Engineer: The target is a CARD domain-containing protein from Unionidae.

Target sequence: MADRLPSNTVRKLVNHWGTITQNLQLNDIVGFMISDGTFTKEELAKIKRLPTSRGTEEFLYLLTKKPSRVFNSFLEALRNSNYNDIADIFDESMGLEDNGDDRQAHVFLSEQHHKMYYLQQENEMLRDEIEILMNRFRLVEEGAGKEASAIITTDMAHLARENEELKEEVRELRKKLETSSRKSKSCFLL

Starting binder: IEYLYKAYRKMKKTLKEAEDSGLLSEDEIKEFKKYLKEFKKELKKLEDFDDDDADERDRLYEKLGKIYIKIRKIIKPYLKRKR

Folding the sequences together gives this model.
């Protein structure tokens, strides 16, 4: 069986998710990861299509699905690229005991990841539909009256509103992930 | 999982509209119905899943995502033809 990341390592990723995604420039380490053959071209293409912080989130999620040796390569890449402060997160021998079943952290990450992916796919479809309507609006303006243009403009406004609602939902999901990281720290205070 | 049931209902509604419109071929409608049935079947498996095996849960979500993309490929030409 493939060697999964230890639950403590996944918890450290969740606890420091915001810090890592805000401070790690993935391009600094990607060359090292490609040389080791630890990621496929398809995985890297998916990451590169995303905005920078989203690409880092996708990368970290994929790390949790890969064998532990891939995570060791990630740590080496961090140290070779002067990200020792991030690498030290995982080297700390603070003696924090695993307080139970950390499969909840894996499940939480998985569900947030898949929901965000679904919302992004729906957002892309809405953008495509808006483009179709804009093309029809252009054609109607050339050959038809103001009334047809108003109907198309109304449809575009509805789709734009739905698109903004989806963006807000994605923002709330990211906030939820950060709150889960803080919840893990509050167990320390008990 | 509620968002996936919402997606299912939206796609089911779109299927009815597409059938009534005649803008999709008989083969396209048949394929849409097939994938929609598969989507609901896998969604019920995810709902009934109470094993905490994260890898199997991810596999179910990935399969639902693939079916969703196949359905969206049918919906996109319908939307282009609609007006």
């Amino acid at each position: 069986m493939a060697d999964r990341l230890p639950s403590n390592t996944v918890r450290k990723l969740v606890n420091h998710w915001g810090t890592i995604t805000q401070n790690l420039q993935l391009n600094d380490i990607v060359g090292f990861m490609i040389s080791d053959g630890t990621f496929t071209k398809e995985e890297l293409a998916k990451i590169k299509r995303l905005p920078t912080s989203r690409g880092t989130e996708e990368f970290l999620y994929l790390l949790t699905k890969k064998p532990s040796r891939v995570f060791n390569s990630f740590l080496e890449a961090l140290r070779n690229s002067n990200y020792n402060d991030i690498a030290d997160i995982f080297d700390e021998s603070m003696g924090l005991e695993d307080n139970g079943d950390d499969r909840q952290a894996h499940v939480f990450l998985s569900e947030q990841h898949h929901k965000m992916y679904y919302l992004q796919q729906e957002n892309e479809m809405l953008r495509d539909e808006i483009e179709i309507l804009m093309n029809r609006f252009r054609l109607v303006e050339e050959g038809a009256g103001k009334e047809a243009s108003a109907i198309i403009t109304t449809d575009m406004a509805h789709l734009a509103r739905e698109n903004e609602e989806l963006k807000e939902e994605v923002r709330e999901l990211r906030k939820k992930l950060e709150t889960s990281s803080r919840k893990s720290k509050s167990c320390f205070l008990l | 999982i509620e968002y996936l049931y919402k997606a299912y209902r939206k796609m089911k509604k779109t299927l009815k509209e597409a059938e009534d419109s005649g803008l999709l071929s008989e083969d396209e409608i048949k394929e849409f119905k097939k994938y929609l049935k598969e989507f609901k079947k896998e969604l019920k498996k995810l709902e009934d899943f109470d094993d905490d095996d994260a890898d199997e849960r991810d596999r179910l979500y990935e399969k639902l995502g693939k079916i969703y993309i196949k359905i969206r490929k049918i919906i996109k030409p319908y939307l282009k033809r609609k007006r």

Analyst: All structures and binding effects here come from computation rather than measurement.

Engineer: The first round changes the binder's D to A at position 52 and R to I at position 72. What happens?

Analyst: Predicted binding is reduced, and no reliable pose emerges. In the starting design, which remains our template, loop residue D52 forms a salt bridge with the target's R103, and R72 in helix 3 lies against the target's M125. Alanine cannot pair with a charge, but either edit could be responsible.

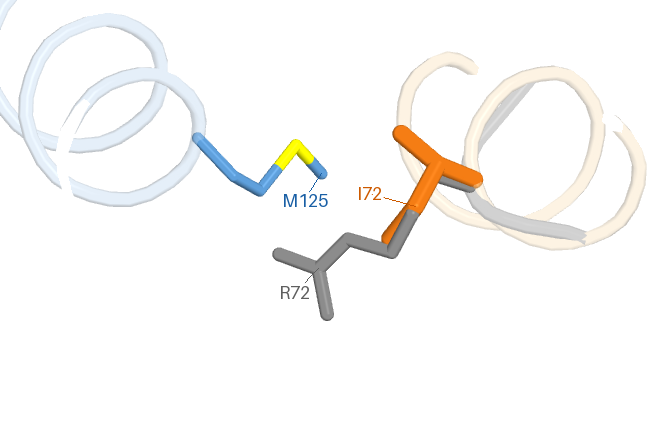
R to I at position 72 near the target's M125, with old side chains gray, new ones orange and target residues blue. The close-ups each come from a single predicted structure, whose polar contacts are dashed; the text counts only contacts that most of the models share.

Engineer: What about R to W at position 57 and Y to K at position 68?

Analyst: These reduce predicted binding and leave the pose uncertain, so the template stays. Both sit in helix 3, where R57 touches the target's V107 and pairs with its E111, while Y68 rests on its Y118. Tryptophan gives up the charge pairing, and lysine gives up an aromatic ring.

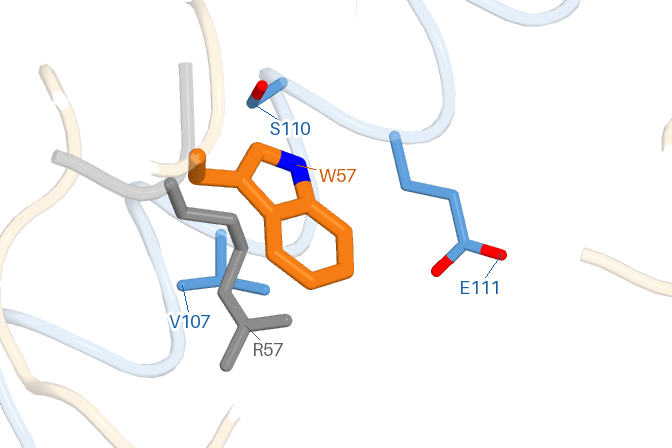
R to W at position 57, with the target's V107, S110 and E111.

Engineer: Next come G to H at position 65, Y to K at position 68 and R to P at position 83.

Analyst: Predicted binding improves, and all three enter the template. Glycine made no steady contact, whereas the binder's H65 hydrogen-bonds to the target's H114 and packs against its Y117. K68 keeps the contact with the target's Y118 and adds a salt bridge to its E122. Position 83 hardly touches the target either way. Lysine's presence here suggests that tryptophan was the problem last round.

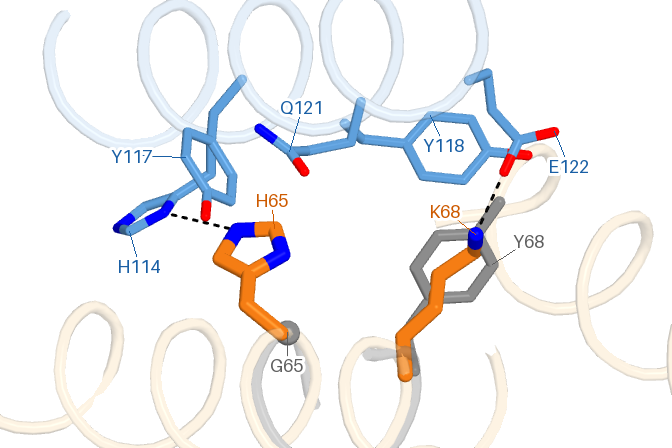
Y to K at position 68 and G to H at position 65, with the target's H114, Y117, Y118 and E122.

Engineer: And Y to F at position 3, R to W at position 72 and K to I at position 80?

Analyst: Predicted binding is essentially unchanged, so none is kept. In helix 1, F3 retains the target's K115 and Y118 and adds its H114. W72 lies on the target's M125 and D128, but surrenders arginine's hydrogen bond to Q121 and salt bridges to E124 and D128. I80 touches the target's I132, as lysine did. Gains and losses may cancel.

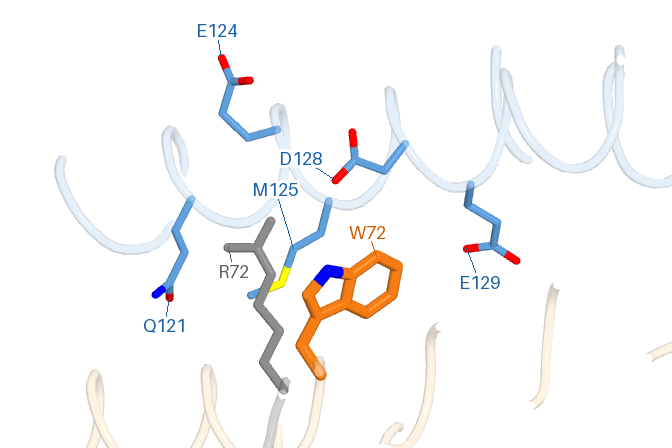
R to W at position 72, with the target's Q121, E124, M125 and D128.

Engineer: How do I to M at position 1 and A to L at position 54 fare?

Analyst: The pair improves predicted binding and joins the template. Position 1 makes no steady contact before or after. In helix 3, A54 only grazed the target's V107, while leucine reaches its R4, R103 and H106. That extra packing is the likelier cause, since even arginines offer nonpolar stems to lean on.

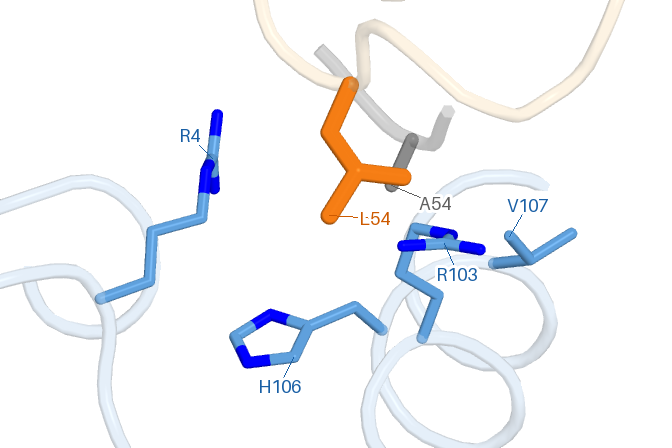
A to L at position 54, with the target's R4, R103, H106 and V107.

Engineer: Now take L to D at position 54, Y to F at position 61 and E to R at position 62.

Analyst: Predicted binding is reduced, and the template stands. D54 trades leucine's packing for a salt bridge to the target's R4, while the binder's D55 switches from R4 to the target's K65. The binder's F61 still packs on the target's H114, but R62 largely loses glutamate's contact with it. The new charge pair may be poor compensation.

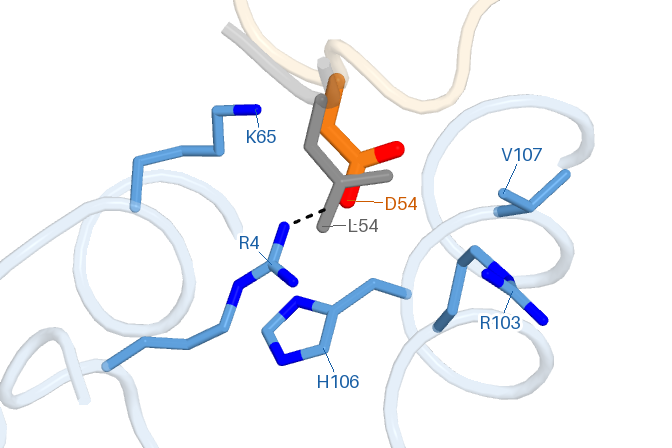
L to D at position 54, with the target's R4, R103 and H106.

Engineer: What of D to E at position 52, L to A at position 54 and K to L at position 68?

Analyst: This set lowers predicted binding and is dropped. E52 keeps its charge but loses the bridge to the target's R103, so length may matter. A54 gives up most of leucine's packing. L68 still meets the target's Y118 but cannot pair with its E122.

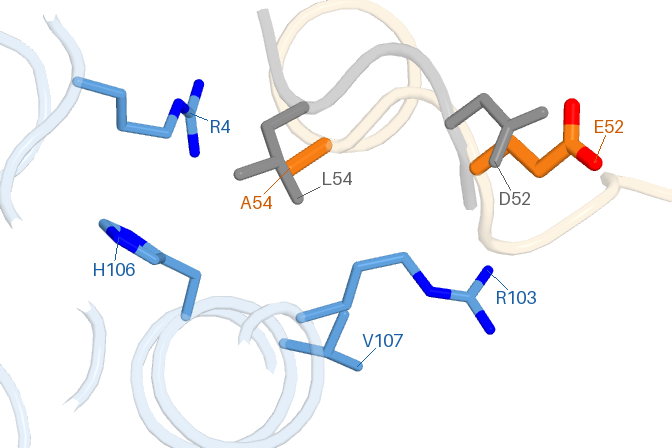
L to A at position 54 and D to E at position 52, with the target's R4, R103 and H106.

Engineer: Then D to R at position 52, D to Q at position 55 and L to Q at position 79?

Analyst: The template holds, as predicted binding is reduced. R52 puts a positive charge beside the target's R103, and Q55 loses the bridge to its R4. Late in helix 3, Q79 keeps leucine's contacts with the target's E129 and R136 and adds a hydrogen bond to E129. Removing two acids from a positive patch probably outweighs that.

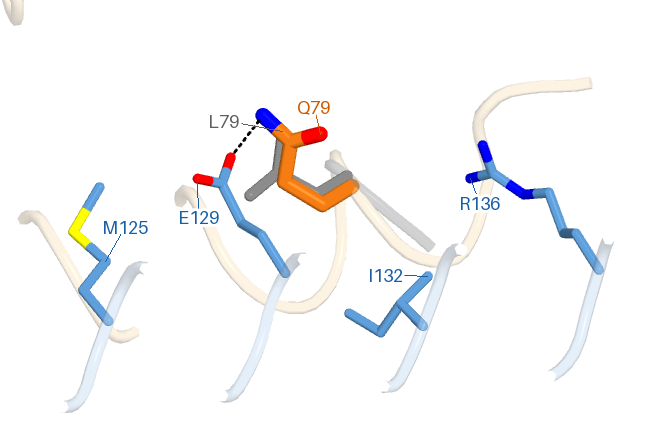
L to Q at position 79, with the target's E129 and R136.

Engineer: Consider D to G at position 58, I to Q at position 75 and K to Y at position 82.

Analyst: Predicted binding falls sharply, with no dependable pose, so these are discarded. The template's D58 hydrogen-bonds to the target's Y61 and H114 and pairs with its K65. Glycine can do none of this and tends to destabilize helices. Originally I75 also touches the target's M125, and K82 makes a backbone hydrogen bond with its R136, so the cause is not isolated.

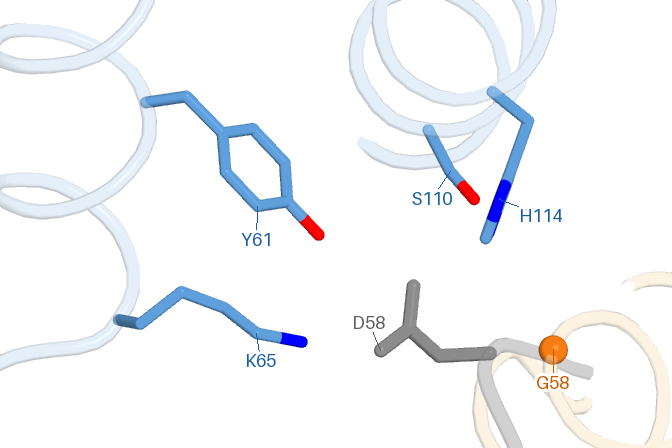
D to G at position 58, with the target's Y61, K65 and H114.

Engineer: What follows from F to T at position 49, R to W at position 72 and K to I at position 80?

Analyst: Predicted binding is improved, making this the new template. W72 exchanges a hydrogen bond to the target's Q121 for packing on its D128, keeping M125. I80 stays on the target's I132, which the binder's K76 now joins. Loop position 49 has no steady contact either way. The edits at 72 and 80 earlier appeared in a neutral set on another template, and the contacts don't settle why this differs.

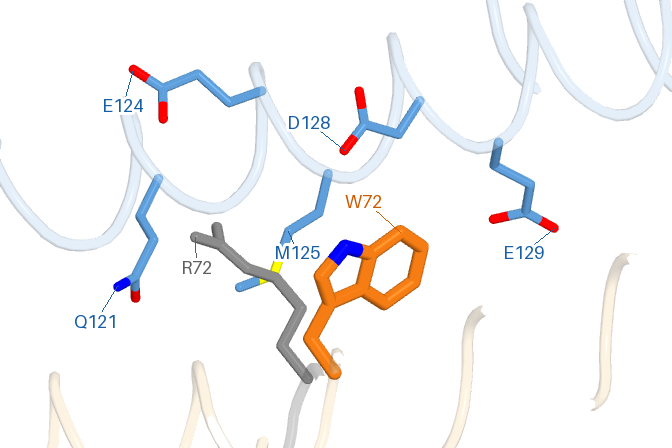
R to W at position 72, with the target's Q121, M125 and D128.

Engineer: How about K to I at position 10, R to Q at position 57 and K to A at position 68?

Analyst: Predicted binding is greatly reduced, and nothing carries forward. The binder loses three salt bridges to target acids: K10 to E162, R57 to E111 and K68 to E122. Alanine also forfeits most of lysine's packing. Together these suggest that this stretch favors long, positive partners.

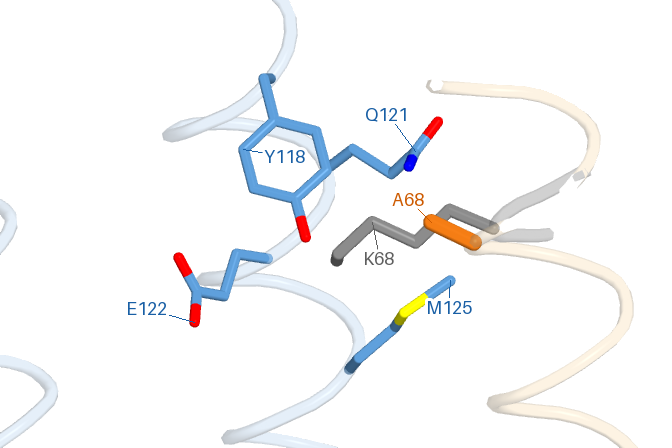
K to A at position 68, with the target's Y118, E122 and M125.

Engineer: And L to V at position 54, R to Y at position 57 and H to T at position 65?

Analyst: A large reduction in predicted binding leaves the template in place. V54 touches the target's H106 and V107 but misses its R4 and R103. Y57 loses the bridge to the target's E111, and T65 keeps the target's Y117 but not its Y118 or Q121. Valine and threonine may be too short, and both suit helices less well.

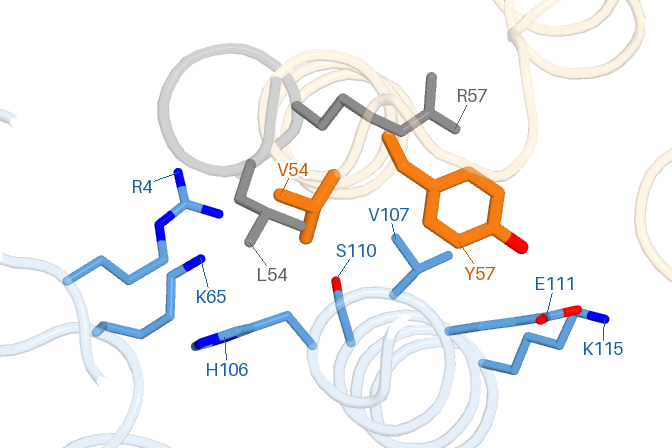
L to V at position 54 and R to Y at position 57, with the target's R4, H106, V107 and E111.

Engineer: Next are D to N at position 52 and Y to T at position 61.

Analyst: They reduce predicted binding and are not kept. N52 only brushes the target's R103, where aspartate had a backbone hydrogen bond. The binder's T61 still meets the target's H114 but loses tyrosine's packing and hydrogen bond with E111, probably for lack of reach.

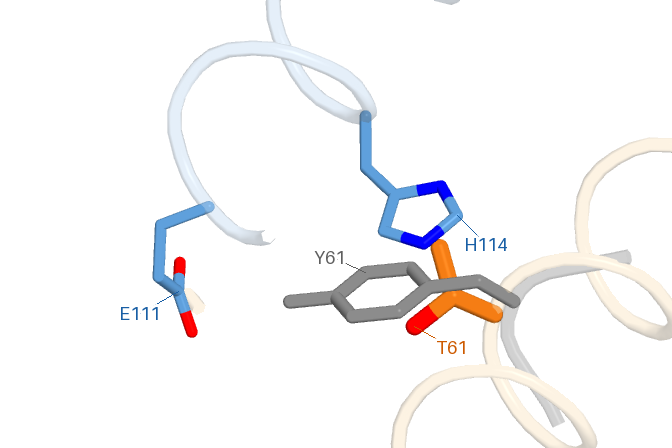
Y to T at position 61, with the target's E111 and H114.

Engineer: What about Y to F at position 3, K to E at position 68 and I to L at position 80?

Analyst: Predicted binding drops, so the template stays. F3 and L80 preserve their predecessors' contacts. E68 still touches the target's Y118 and M125 but loses its E122, making the charge reversal the main suspect.

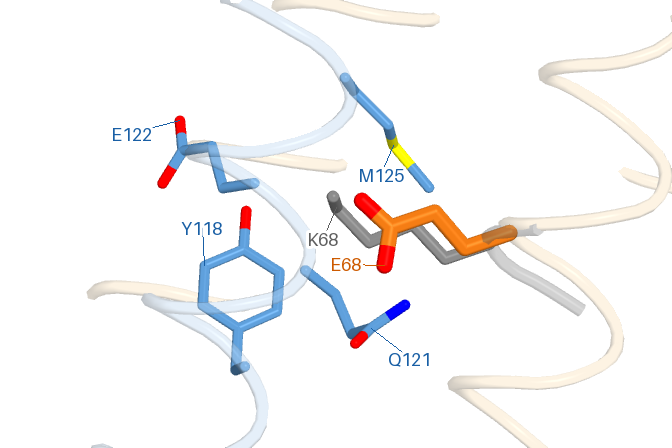
K to E at position 68, with the target's Y118, E122 and M125.

Engineer: Now Y to I at position 3, H to S at position 65 and K to Y at position 68?

Analyst: Predicted binding is much reduced, with no trustworthy pose, and these are set aside. The binder's Y3, H65 and K68 all lean on the target's Y118. Removing two rings and a charge plausibly disrupts that cluster, despite the new tyrosine.

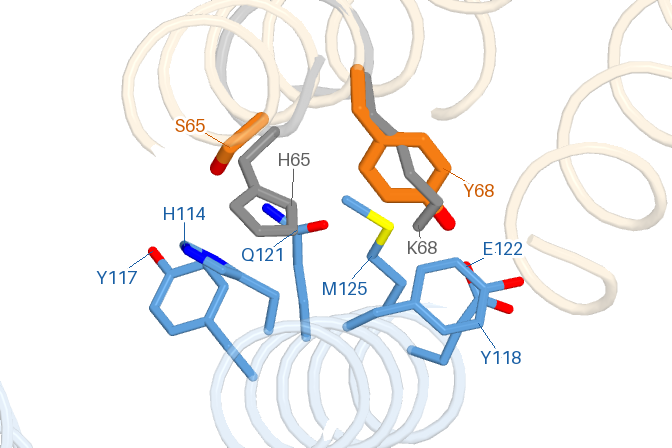
K to Y at position 68 and H to S at position 65, with the target's Y117, Y118 and E122.

Engineer: And A to E at position 7, D to K at position 58 and K to D at position 68?

Analyst: Predicted binding is reduced steeply, the pose is unresolved, and the template stands. A7 in helix 1 sits against the target's Y118, where glutamate may not fit. K58 would face the target's K65, and D68 its E122, presumably turning attractions into repulsions.

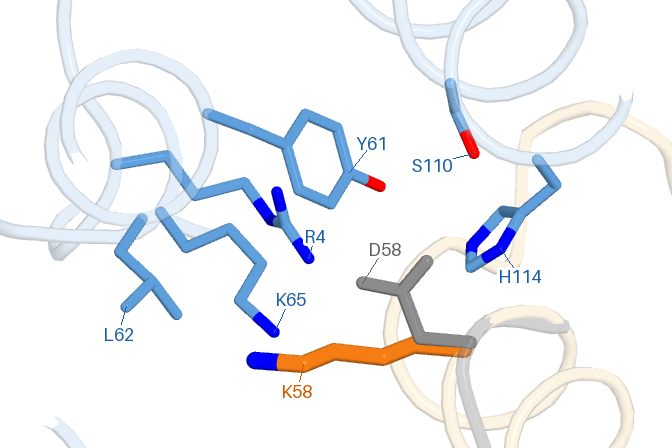
D to K at position 58, with the target's Y61, K65 and H114.

Engineer: Which design is best overall?

Analyst: The template from round ten, with predicted binding far above the start and a confidently modelled interface.

Its sequence: MEYLYKAYRKMKKTLKEAEDSGLLSEDEIKEFKKYLKEFKKELKKLEDTDDDDLDERDRLYEKLHKIKIKIWKIIKPYLIRKP

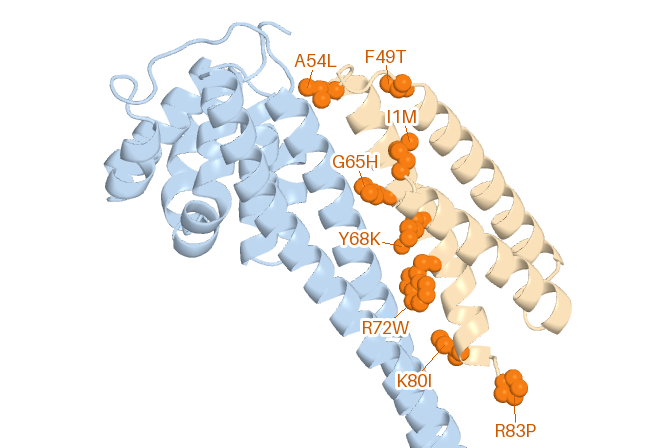
The whole final complex, with the target pale blue, the binder pale orange and side chains differing from the start as orange spheres.

Engineer: What does this target want from a binder?

Analyst: The predictions favor a long helix 3 with matched charges, though every round bundles edits, so individual preferences are inferred. Binder acids at 52, 55 and 58 suit the target's R103, R4 and K65, while positive residues at 10, 57 and 68 suit its E162, E111 and E122.

For packing, they favor leucine at 54, tyrosine at 61 against the target's E111 and H114, and the binder's Y3, A7 and H65 around the target's Y118. Farther along, the binder's W72, K76, L79 and I80 cover the target's surface from M125 to R136, with weaker evidence for those exact side chains. The predictions argue against neutralizing or reversing the paired charges, and against shortening the side chains at 54, 61, 65 and 68.